The target is a recombinase from Bacillaceae.

Target sequence: MQQLQKPFKAEDIEWRVQRAMKTARGPKAVVLAYVTNRAIMNRLDEVFGVGGWKNEYREWREKGVMCGLSVKIDDEWVTKWDAAEETNIESTKGGFSGAMKRTAVQFGIGRYLYNLDEYWVDIKDKGRHYIRSGKGNDEIKGYWDPPQLPAWALPKGDSPNRQQQGEILKIDLAEKWKTLANTIAGFEEFYQDKIAKGHSHAEINAFLQGKIDEKQK

Starting minibinder sequence: SAREEINELMDEFNEVIDEIKELGIEVYGLDEEEQEEFVENIQRQFFYYALNGESEEEEARNLEIVEDTLERARRYRRILRRLLRRARRQ

Folding the sequences together gives this model.
């Protein structure tokens, strides 16, 4: 459980505009930090393994969804539910994403982000993110850059892990996986499991090719 | 065999996923990257078990998990269809 609460790298944090406004010093936005759903899933995989967690969705009210997140602790499933309501169907974020993030927080994932102060960023002619808000004379549009997280909200140190491969490369294995699944999803967990069991790249390649051949019969 | 059943379920699962992505576009306006993110979690859970089995016994156990995961994908699709119908009535 303590592993679930560890801070995320800055690249795993997405910033979203809460509101934009004109000020005496120019247009500004209030922005909030969220953990990406991908980072949440990776954290769950790391702590519980691919088979040690799952989620499901149910309708909530007229325009929302509930997410149930189940994790396996001491051979027992623990489930927590939370919900999000979608207020704009044309939004690029759905209630599914919001419900997952809220439920993950109940397990401590990303909870430390609630201790951040409000962040204000300038809306400028250049930046990584576009914003257009308001109508007519109250319209605000432009670009902004995410703020920096404080040191207490970043992980301490890191050590990248890079494995050597033989003549058959990990990317060659990933391509065979995509032939079978039409997605890269699940390959990393599969690969790490096979490596942990002592399989070579040649053995994994033959394994995946066998699945391809069987499917094509 | 369990392998043959899993292979058939893989095709059906991909059809359901395609529909989920299309509904995500209609309900939420998802772009291509957002569509992939939208289904990544359930795809990960499905294909890990669909493709990981090393023996007939493992594949038989995995079949039950794969079937359950497909049913969860069908539930996602059903929720999205209801949301879309409600949005169109307004």
């Amino acid at each position: 459980m303590q592993q679930l609460q560890k801070p995320f790298k800055a690249e795993d944090i997405e910033w979203r505009v809460q509101r934009a406004m004109k000020t005496a010093r120019g247009p500004k936005a209030v922005v909030l930090a969220y953990v990406t759903n991908r980072a949440i899933m990776n954290r769950l995989d790391e702590v519980f393994g691919v088979g040690g967690w799952k989620n499901e969705y149910r309708e909530w009210r007229e325009k929302g969804v509930m997410c149930g997140l189940s994790v396996k602790i001491d051979d027992e499933w623990v489930t927590k539910w939370d919900a999000a309501e979608e207020t704009n169907i044309e939004s690029t974020k759905g209630g599914f994403s919001g419900a997952m993030k809220r439920t993950a927080v109940q397990f401590g994932i990303g909870r430390y982000l609630y201790n951040l102060d409000e962040y204000w960023v300038d809306i400028k002619d250049k930046g990584r993110h576009y914003i257009r808000s308001g109508k007519g004379n109250d319209e605000i549009k432009g670009y902004w850059d995410p703020p920096q997280l404080p040191a207490w909200a970043l992980p301490k140190g890191d050590s990248p892990n890079r494995q050597q491969q033989g003549e058959i490369l990990k990317i060659d294995l990933a391509e065979k996986w995509k032939t079978l699944a039409n997605t890269i999803a699940g390959f990393e967990e599969f690969y790490q499991d096979k490596i942990a069991k002592g399989h070579s790249h040649a053995e994994i390649n033959a394994f995946l090719q066998g699945k391809i051949d069987e499917k094509q019969k | 065999s369990a392998r043959e059943e899993i292979n058939e379920l893989m095709d059906e699962f991909n059809e359901v996923i395609d529909e989920i992505k299309e509904l995500g576009i209609e309900v939420y306006g998802l772009d291509e990257e957002e569509q992939e993110e939208f289904v990544e979690n359930i795809q990960r859970q499905f294909f890990y078990y669909a493709l990981n089995g090393e023996s007939e016994e493992e594949e038989a156990r995995n079949l039950e998990i794969v079937e359950d995961t497909l049913e969860r994908a069908r539930r996602y699709r059903r929720i999205l269809r209801r949301l879309l119908r409600r949005a169109r009535r307004q």

All structures and binding effects here are computed, not measured, and may be mistaken.

## Candidate 1: Q43T

Q43T, in the binder's second helix, scores below the starting design, which remains the reference. Gln43 rests against target Thr183 and hydrogen-bonds to it. The candidate cannot be placed reliably on the target, so its contacts are unknown. Threonine is shorter and less suited to a helix, and either difference might matter.

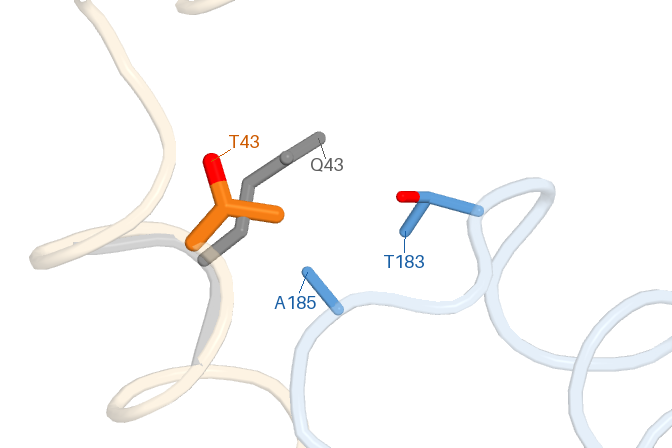
Q43T beside target Thr183 and Ala185, with the old side chain in gray, the new one in orange and target residues in blue. In every panel, a dashed line is a polar contact in that particular model; some don't hold up in repeat predictions, and the text doesn't count them.

## Candidate 2: E37L

E37L, also in helix 2, is predicted to destabilize the complex. Glu37 only grazes target Asn37, Arg38 and Lys93. Leucine settles against Arg38, and binder Arg44 gains contact with target Met41. The extra packing may not repay the removal of a negative charge near two basic side chains.

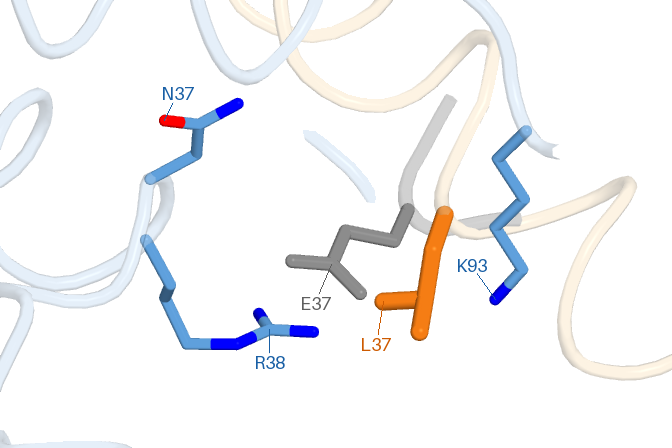
E37L with target Asn37, Arg38 and Lys93.

## Candidate 3: Y28P

The helix 1 substitution Y28P is expected to reduce affinity. Tyr28 lies across target Lys93, Gly94 and Phe96, while the proline version has no dependable binding geometry. Proline removes both the aromatic ring and a backbone hydrogen-bond donor, so lost packing and a distorted helix are each plausible causes.

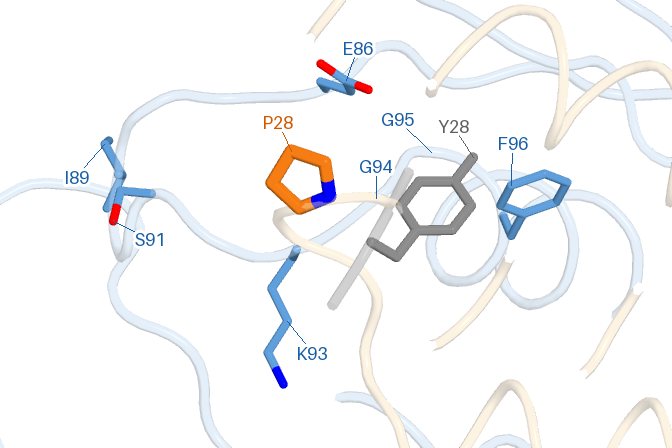
Y28P near target Lys93, Gly94, Phe96 and their neighbors.

## Candidate 4: F47W

F47W, in helix 2, is predicted to stabilize the complex and becomes the reference. Phe47 touches target Trp177, Ala181 and Thr183; tryptophan keeps the first two and exchanges Thr183 for Leu180. The larger ring probably covers this hydrophobic patch more fully.

Elsewhere, binder Glu37 gains a salt bridge to target Arg38. The improvement comes even though binder Gln43 loses its hydrogen bond to Thr183, and binder Met10 and Leu83 leave target Leu180 and Lys63, respectively.

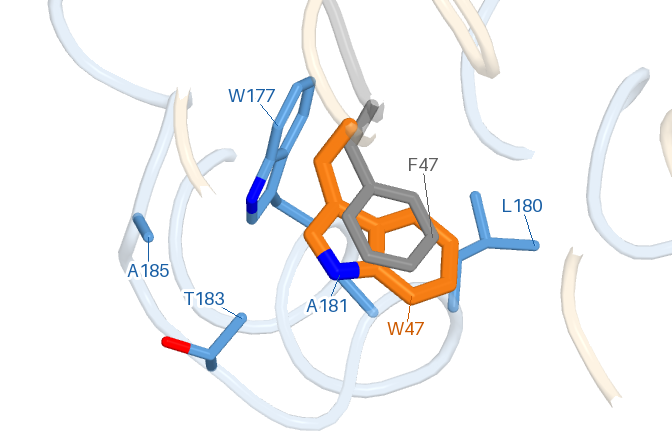
F47W among target Trp177, Leu180, Ala181 and Thr183.

## Candidate 5: W47M, Y76F and L83R

Combining W47M with the helix 3 substitutions Y76F and L83R scores far below the reference. Beforehand, Trp47 covers the target's Trp177 patch, Tyr76 meets target Tyr57 and Phe96, and Leu83 makes only glancing contacts. No trustworthy arrangement emerges for the candidate. Losing the tryptophan ring is a reasonable suspect, but the three effects cannot be separated.

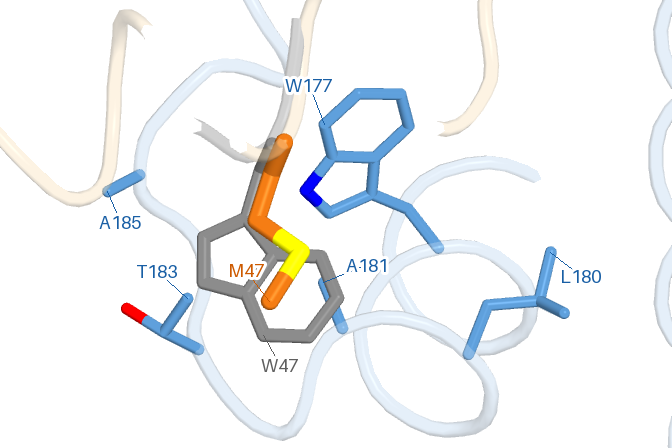
W47M with target Trp177, Leu180 and Ala181.

## Candidate 6: E37D

Shortening the binder's acid with E37D is expected to reduce affinity. Aspartate retains the salt bridges to target Arg38 and Lys93 but lacks glutamate's packing against Arg38. Binder Arg86 also loses its hydrogen bond to the backbone of target Glu62. Taken with E37L, this suggests that position 37 benefits from both charge and length.

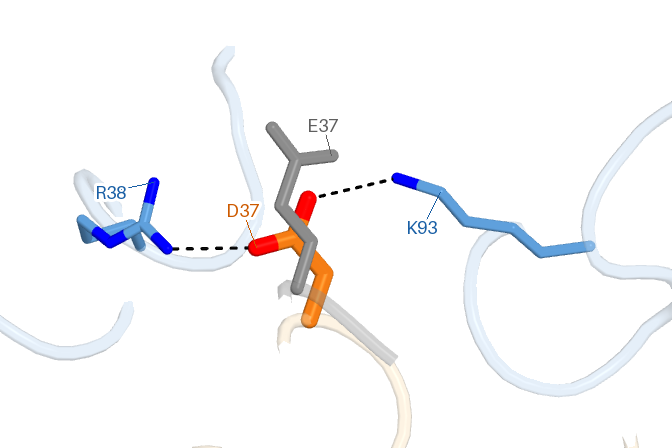
E37D beside target Arg38 and Lys93.

## Candidate 7: W47V

W47V is predicted to destabilize the complex greatly. Trp47 spans target Trp177, Leu180 and Ala181, whereas with valine the binder's placement is uncertain. This single substitution points directly to the importance of position 47: a small branched side chain, although hydrophobic, probably covers too little of the patch.

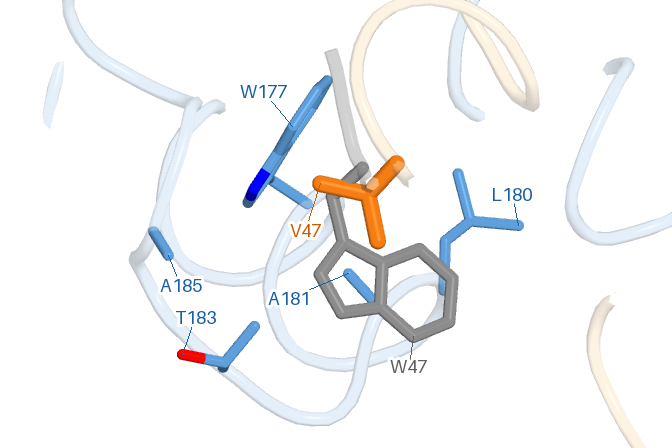
W47V facing target Trp177, Leu180 and Ala181.

## Candidate 8: R3K, N41Q and W47Y

With R3K in helix 1 and N41Q and W47Y in helix 2, the candidate scores far below the reference. Arg3 lies against target Glu214 and the similarly charged Lys211, but Lys3 holds no lasting contact. Neither does Tyr47, leaving tryptophan's packing unreplaced. Gln41 still touches target Met41 but lacks asparagine's contact with Trp53 and hydrogen bond to Asn55.

Binder Asn7, Glu37 and Asn52 also lose interactions, while Tyr28 and Phe38 gain packing. An aromatic ring alone may be insufficient at position 47, though no one substitution can be blamed.

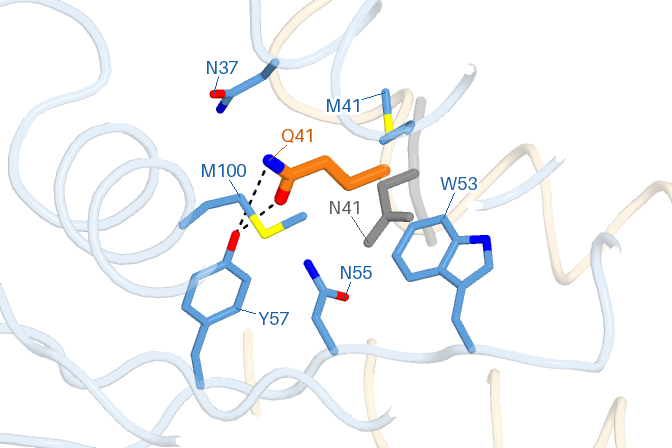
N41Q with target Met41, Trp53, Asn55 and nearby residues.

## Candidate 9: E37W, N41R and W47L

Together, E37W, N41R and W47L are expected to reduce affinity sharply. They replace the helix 2 residues that pair with target Arg38 and Lys93, hydrogen-bond to target Asn55 and cover the Trp177 patch. The modelled complex is too uncertain to show what the replacements do or which costs most.

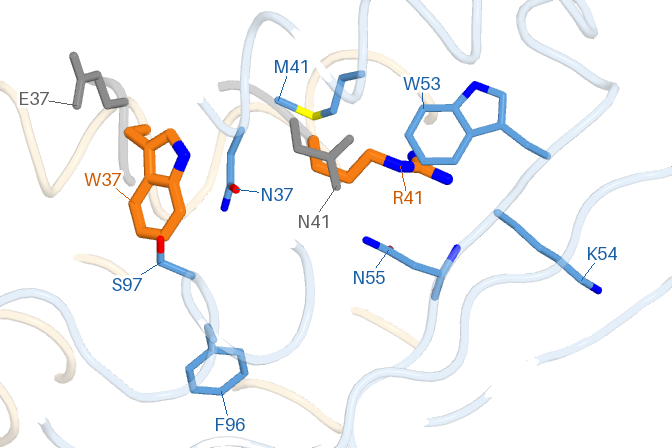
N41R and E37W near target Asn37, Met41, Trp53, Asn55 and Phe96.

## Candidate 10: Q35F

Q35F, in helix 2, scores about level with the reference and is not adopted. Neither side chain maintains contact with the target, which likely explains the tolerance. Binder Leu80 loses contact with target Phe96 at no evident net cost.

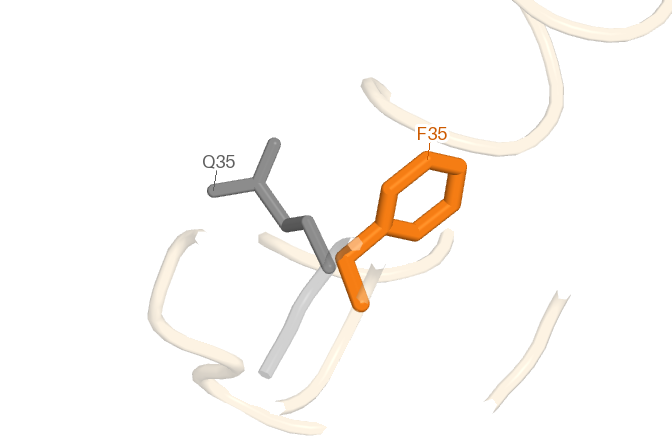
Q35F, with no target residue close enough to be drawn.

## Candidate 11: N41I

N41I is predicted to destabilize the complex. Isoleucine keeps contact with target Met41 and Trp53 and adds Met100, but cannot reproduce asparagine's hydrogen bond to Asn55. Binder Arg44 and Leu83 gain packing, while Glu37 loses its salt bridge to target Arg38. The lost polar interactions may outweigh the added hydrophobic contact.

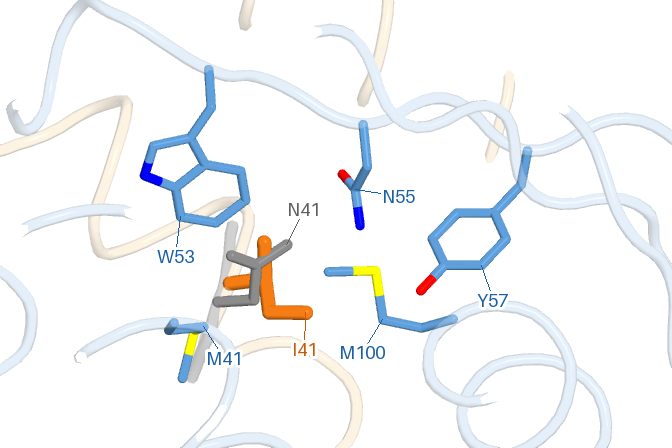
N41I among target Met41, Trp53, Asn55, Tyr57 and Met100.

## Candidate 12: N52R

At the end of helix 2, N52R scores far below the reference. Asn52 touches target Phe190, and its backbone hydrogen-bonds to target Lys194. Arginine keeps the Phe190 contact and forms a salt bridge with target Asp193, but loses the backbone bond and brings positive charge close to target Lys197.

Binder Tyr28, Glu37 and Gln45 lose interactions too. Repulsion and added bulk may shift the binder enough to overwhelm the new salt bridge.

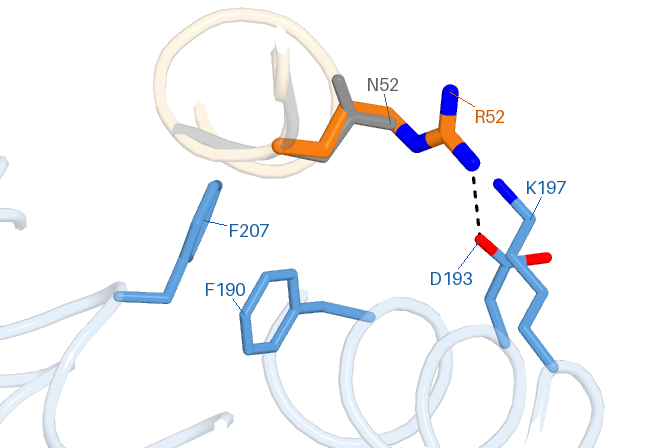
N52R with target Phe190, Asp193, Lys197 and Phe207, the old binder overlaid on the new pose.

## Candidate 13: R86E

A large reduction in affinity is expected from R86E, in helix 3. Arg86 leans on target Glu62 and hydrogen-bonds to its backbone, whereas glutamate only brushes target Glu62 and Lys63. The new side chain cannot donate that bond, and its negative charge probably suits this acidic stretch poorly.

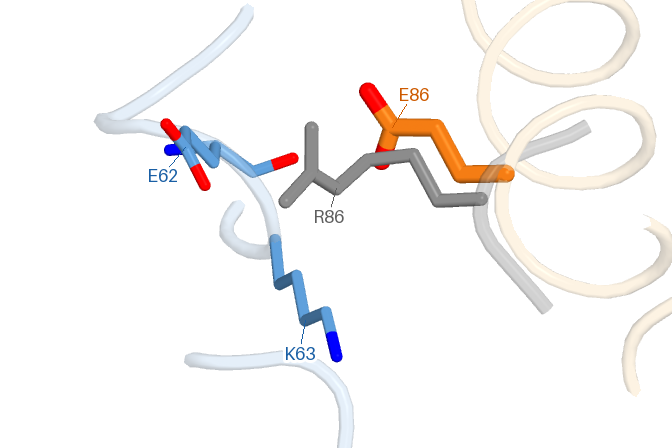
R86E beside target Glu62 and Lys63.

## Candidate 14: Q35F, Y48F and L51I

The helix 2 combination of Q35F, Y48F and L51I is expected to enhance affinity, and all three join Trp47 in the new reference. Position 35 still makes no sustained contact, and Ile51 meets target Trp177 and Leu180 as leucine does. Phe48 keeps tyrosine's contacts with target Val50, Glu189 and Phe190 and adds Asp193.

Nearby, binder Asn52 gains hydrogen bonds to target Asp193 and Lys194. Farther off, the binder gives up Glu37's salt bridge to target Arg38, Gln43's packing against Thr183 and Arg86's bond to Glu62. The contacts point toward position 48, but this candidate alone cannot assign the credit.

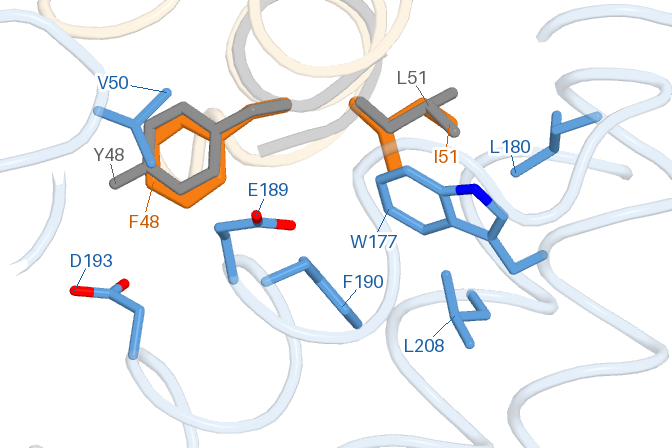
Y48F and L51I with target Val50, Trp177, Leu180, Glu189, Phe190 and Asp193.

## Candidate 15: Y76F

On its own, Y76F scores below the new reference. Tyr76 sits against target Tyr57, but phenylalanine finds no consistent partner, and binder Arg44 loses packing against target Glu189. The hydroxyl may help position the ring, though it has no hydrogen bond to the target in the reference, so the contacts explain this only partly.

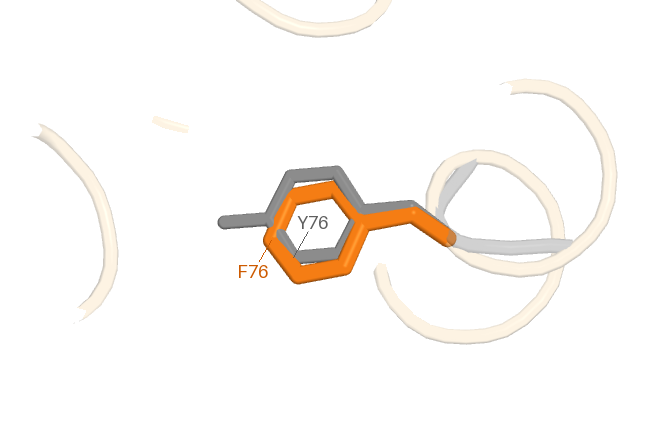
Y76F, with the old binder overlaid on the new pose and no target residue near enough to be drawn.

## Candidate 16: F48Y

Restoring tyrosine with F48Y is predicted to destabilize the complex greatly. The ring still meets target Val50, Glu189 and Phe190 but no longer Asp193. Hydrogen bonds from binder Asn52 to target Asp193 and binder Glu54 to target His199 disappear, as does Arg44's packing against Glu189.

Because Phe35 and Ile51 stay in place, this reversal isolates position 48 and supports Phe48 as the main source of the gain in candidate 14. The hydroxyl probably fits poorly here and disturbs the neighboring polar contacts.

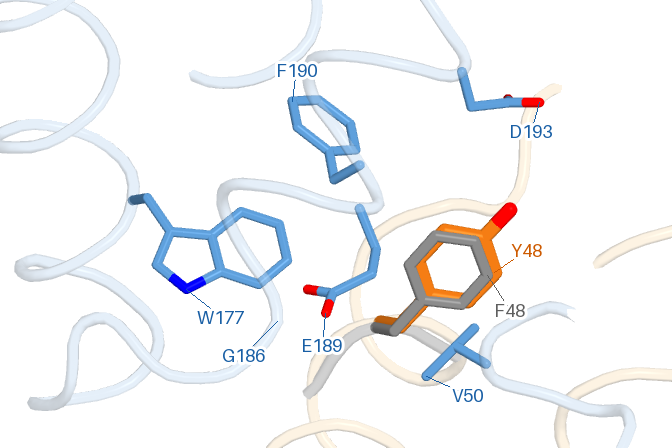
F48Y among target Val50, Glu189, Phe190 and Asp193.

## The best design and what the target favors

Candidate 14 is the best overall. It carries Q35F, F47W, Y48F and L51I, scores far above the starting design and has a confidently predicted interface.

Final sequence: SAREEINELMDEFNEVIDEIKELGIEVYGLDEEEFEEFVENIQRQFWFYAINGESEEEEARNLEIVEDTLERARRYRRILRRLLRRARRQ

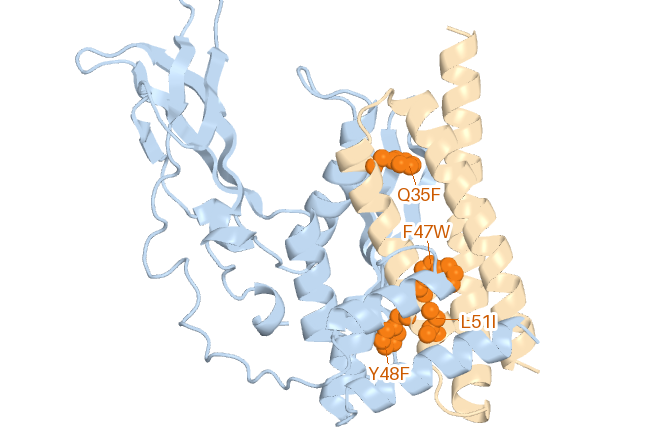
The whole final complex, with the target in pale blue, the binder in pale orange and side chains that differ from the start as orange spheres.

The predictions favor a hydrophobic center on binder helix 2, with tryptophan at 47 against target Trp177 and Ala181, and phenylalanine at 48 against target Val50 and Phe190. Leucine or isoleucine at 51 reaches the Trp177 patch, though L51I is never tested alone. Position 35 accepts glutamine or phenylalanine.

Around that center, they favor keeping the binder's polar Glu37, Asn41, Gln43 and Asn52, tyrosines at 28 and 76 against target Phe96 and Tyr57, and a positive Arg86, which finally pairs with target Glu59. Salt bridges from binder Asp11, Glu54 and Glu59 to target Lys215, Lys194 and Lys211 appear in both the starting and final complexes, but their contribution is untested.

The predictions argue against a smaller side chain at binder position 47, a hydroxyl at 48 or its removal at 76, proline at 28, arginine at 52 and glutamate at 86. They also discourage trading the polar side chains at 37 and 41 for hydrophobic ones, even when that adds packing.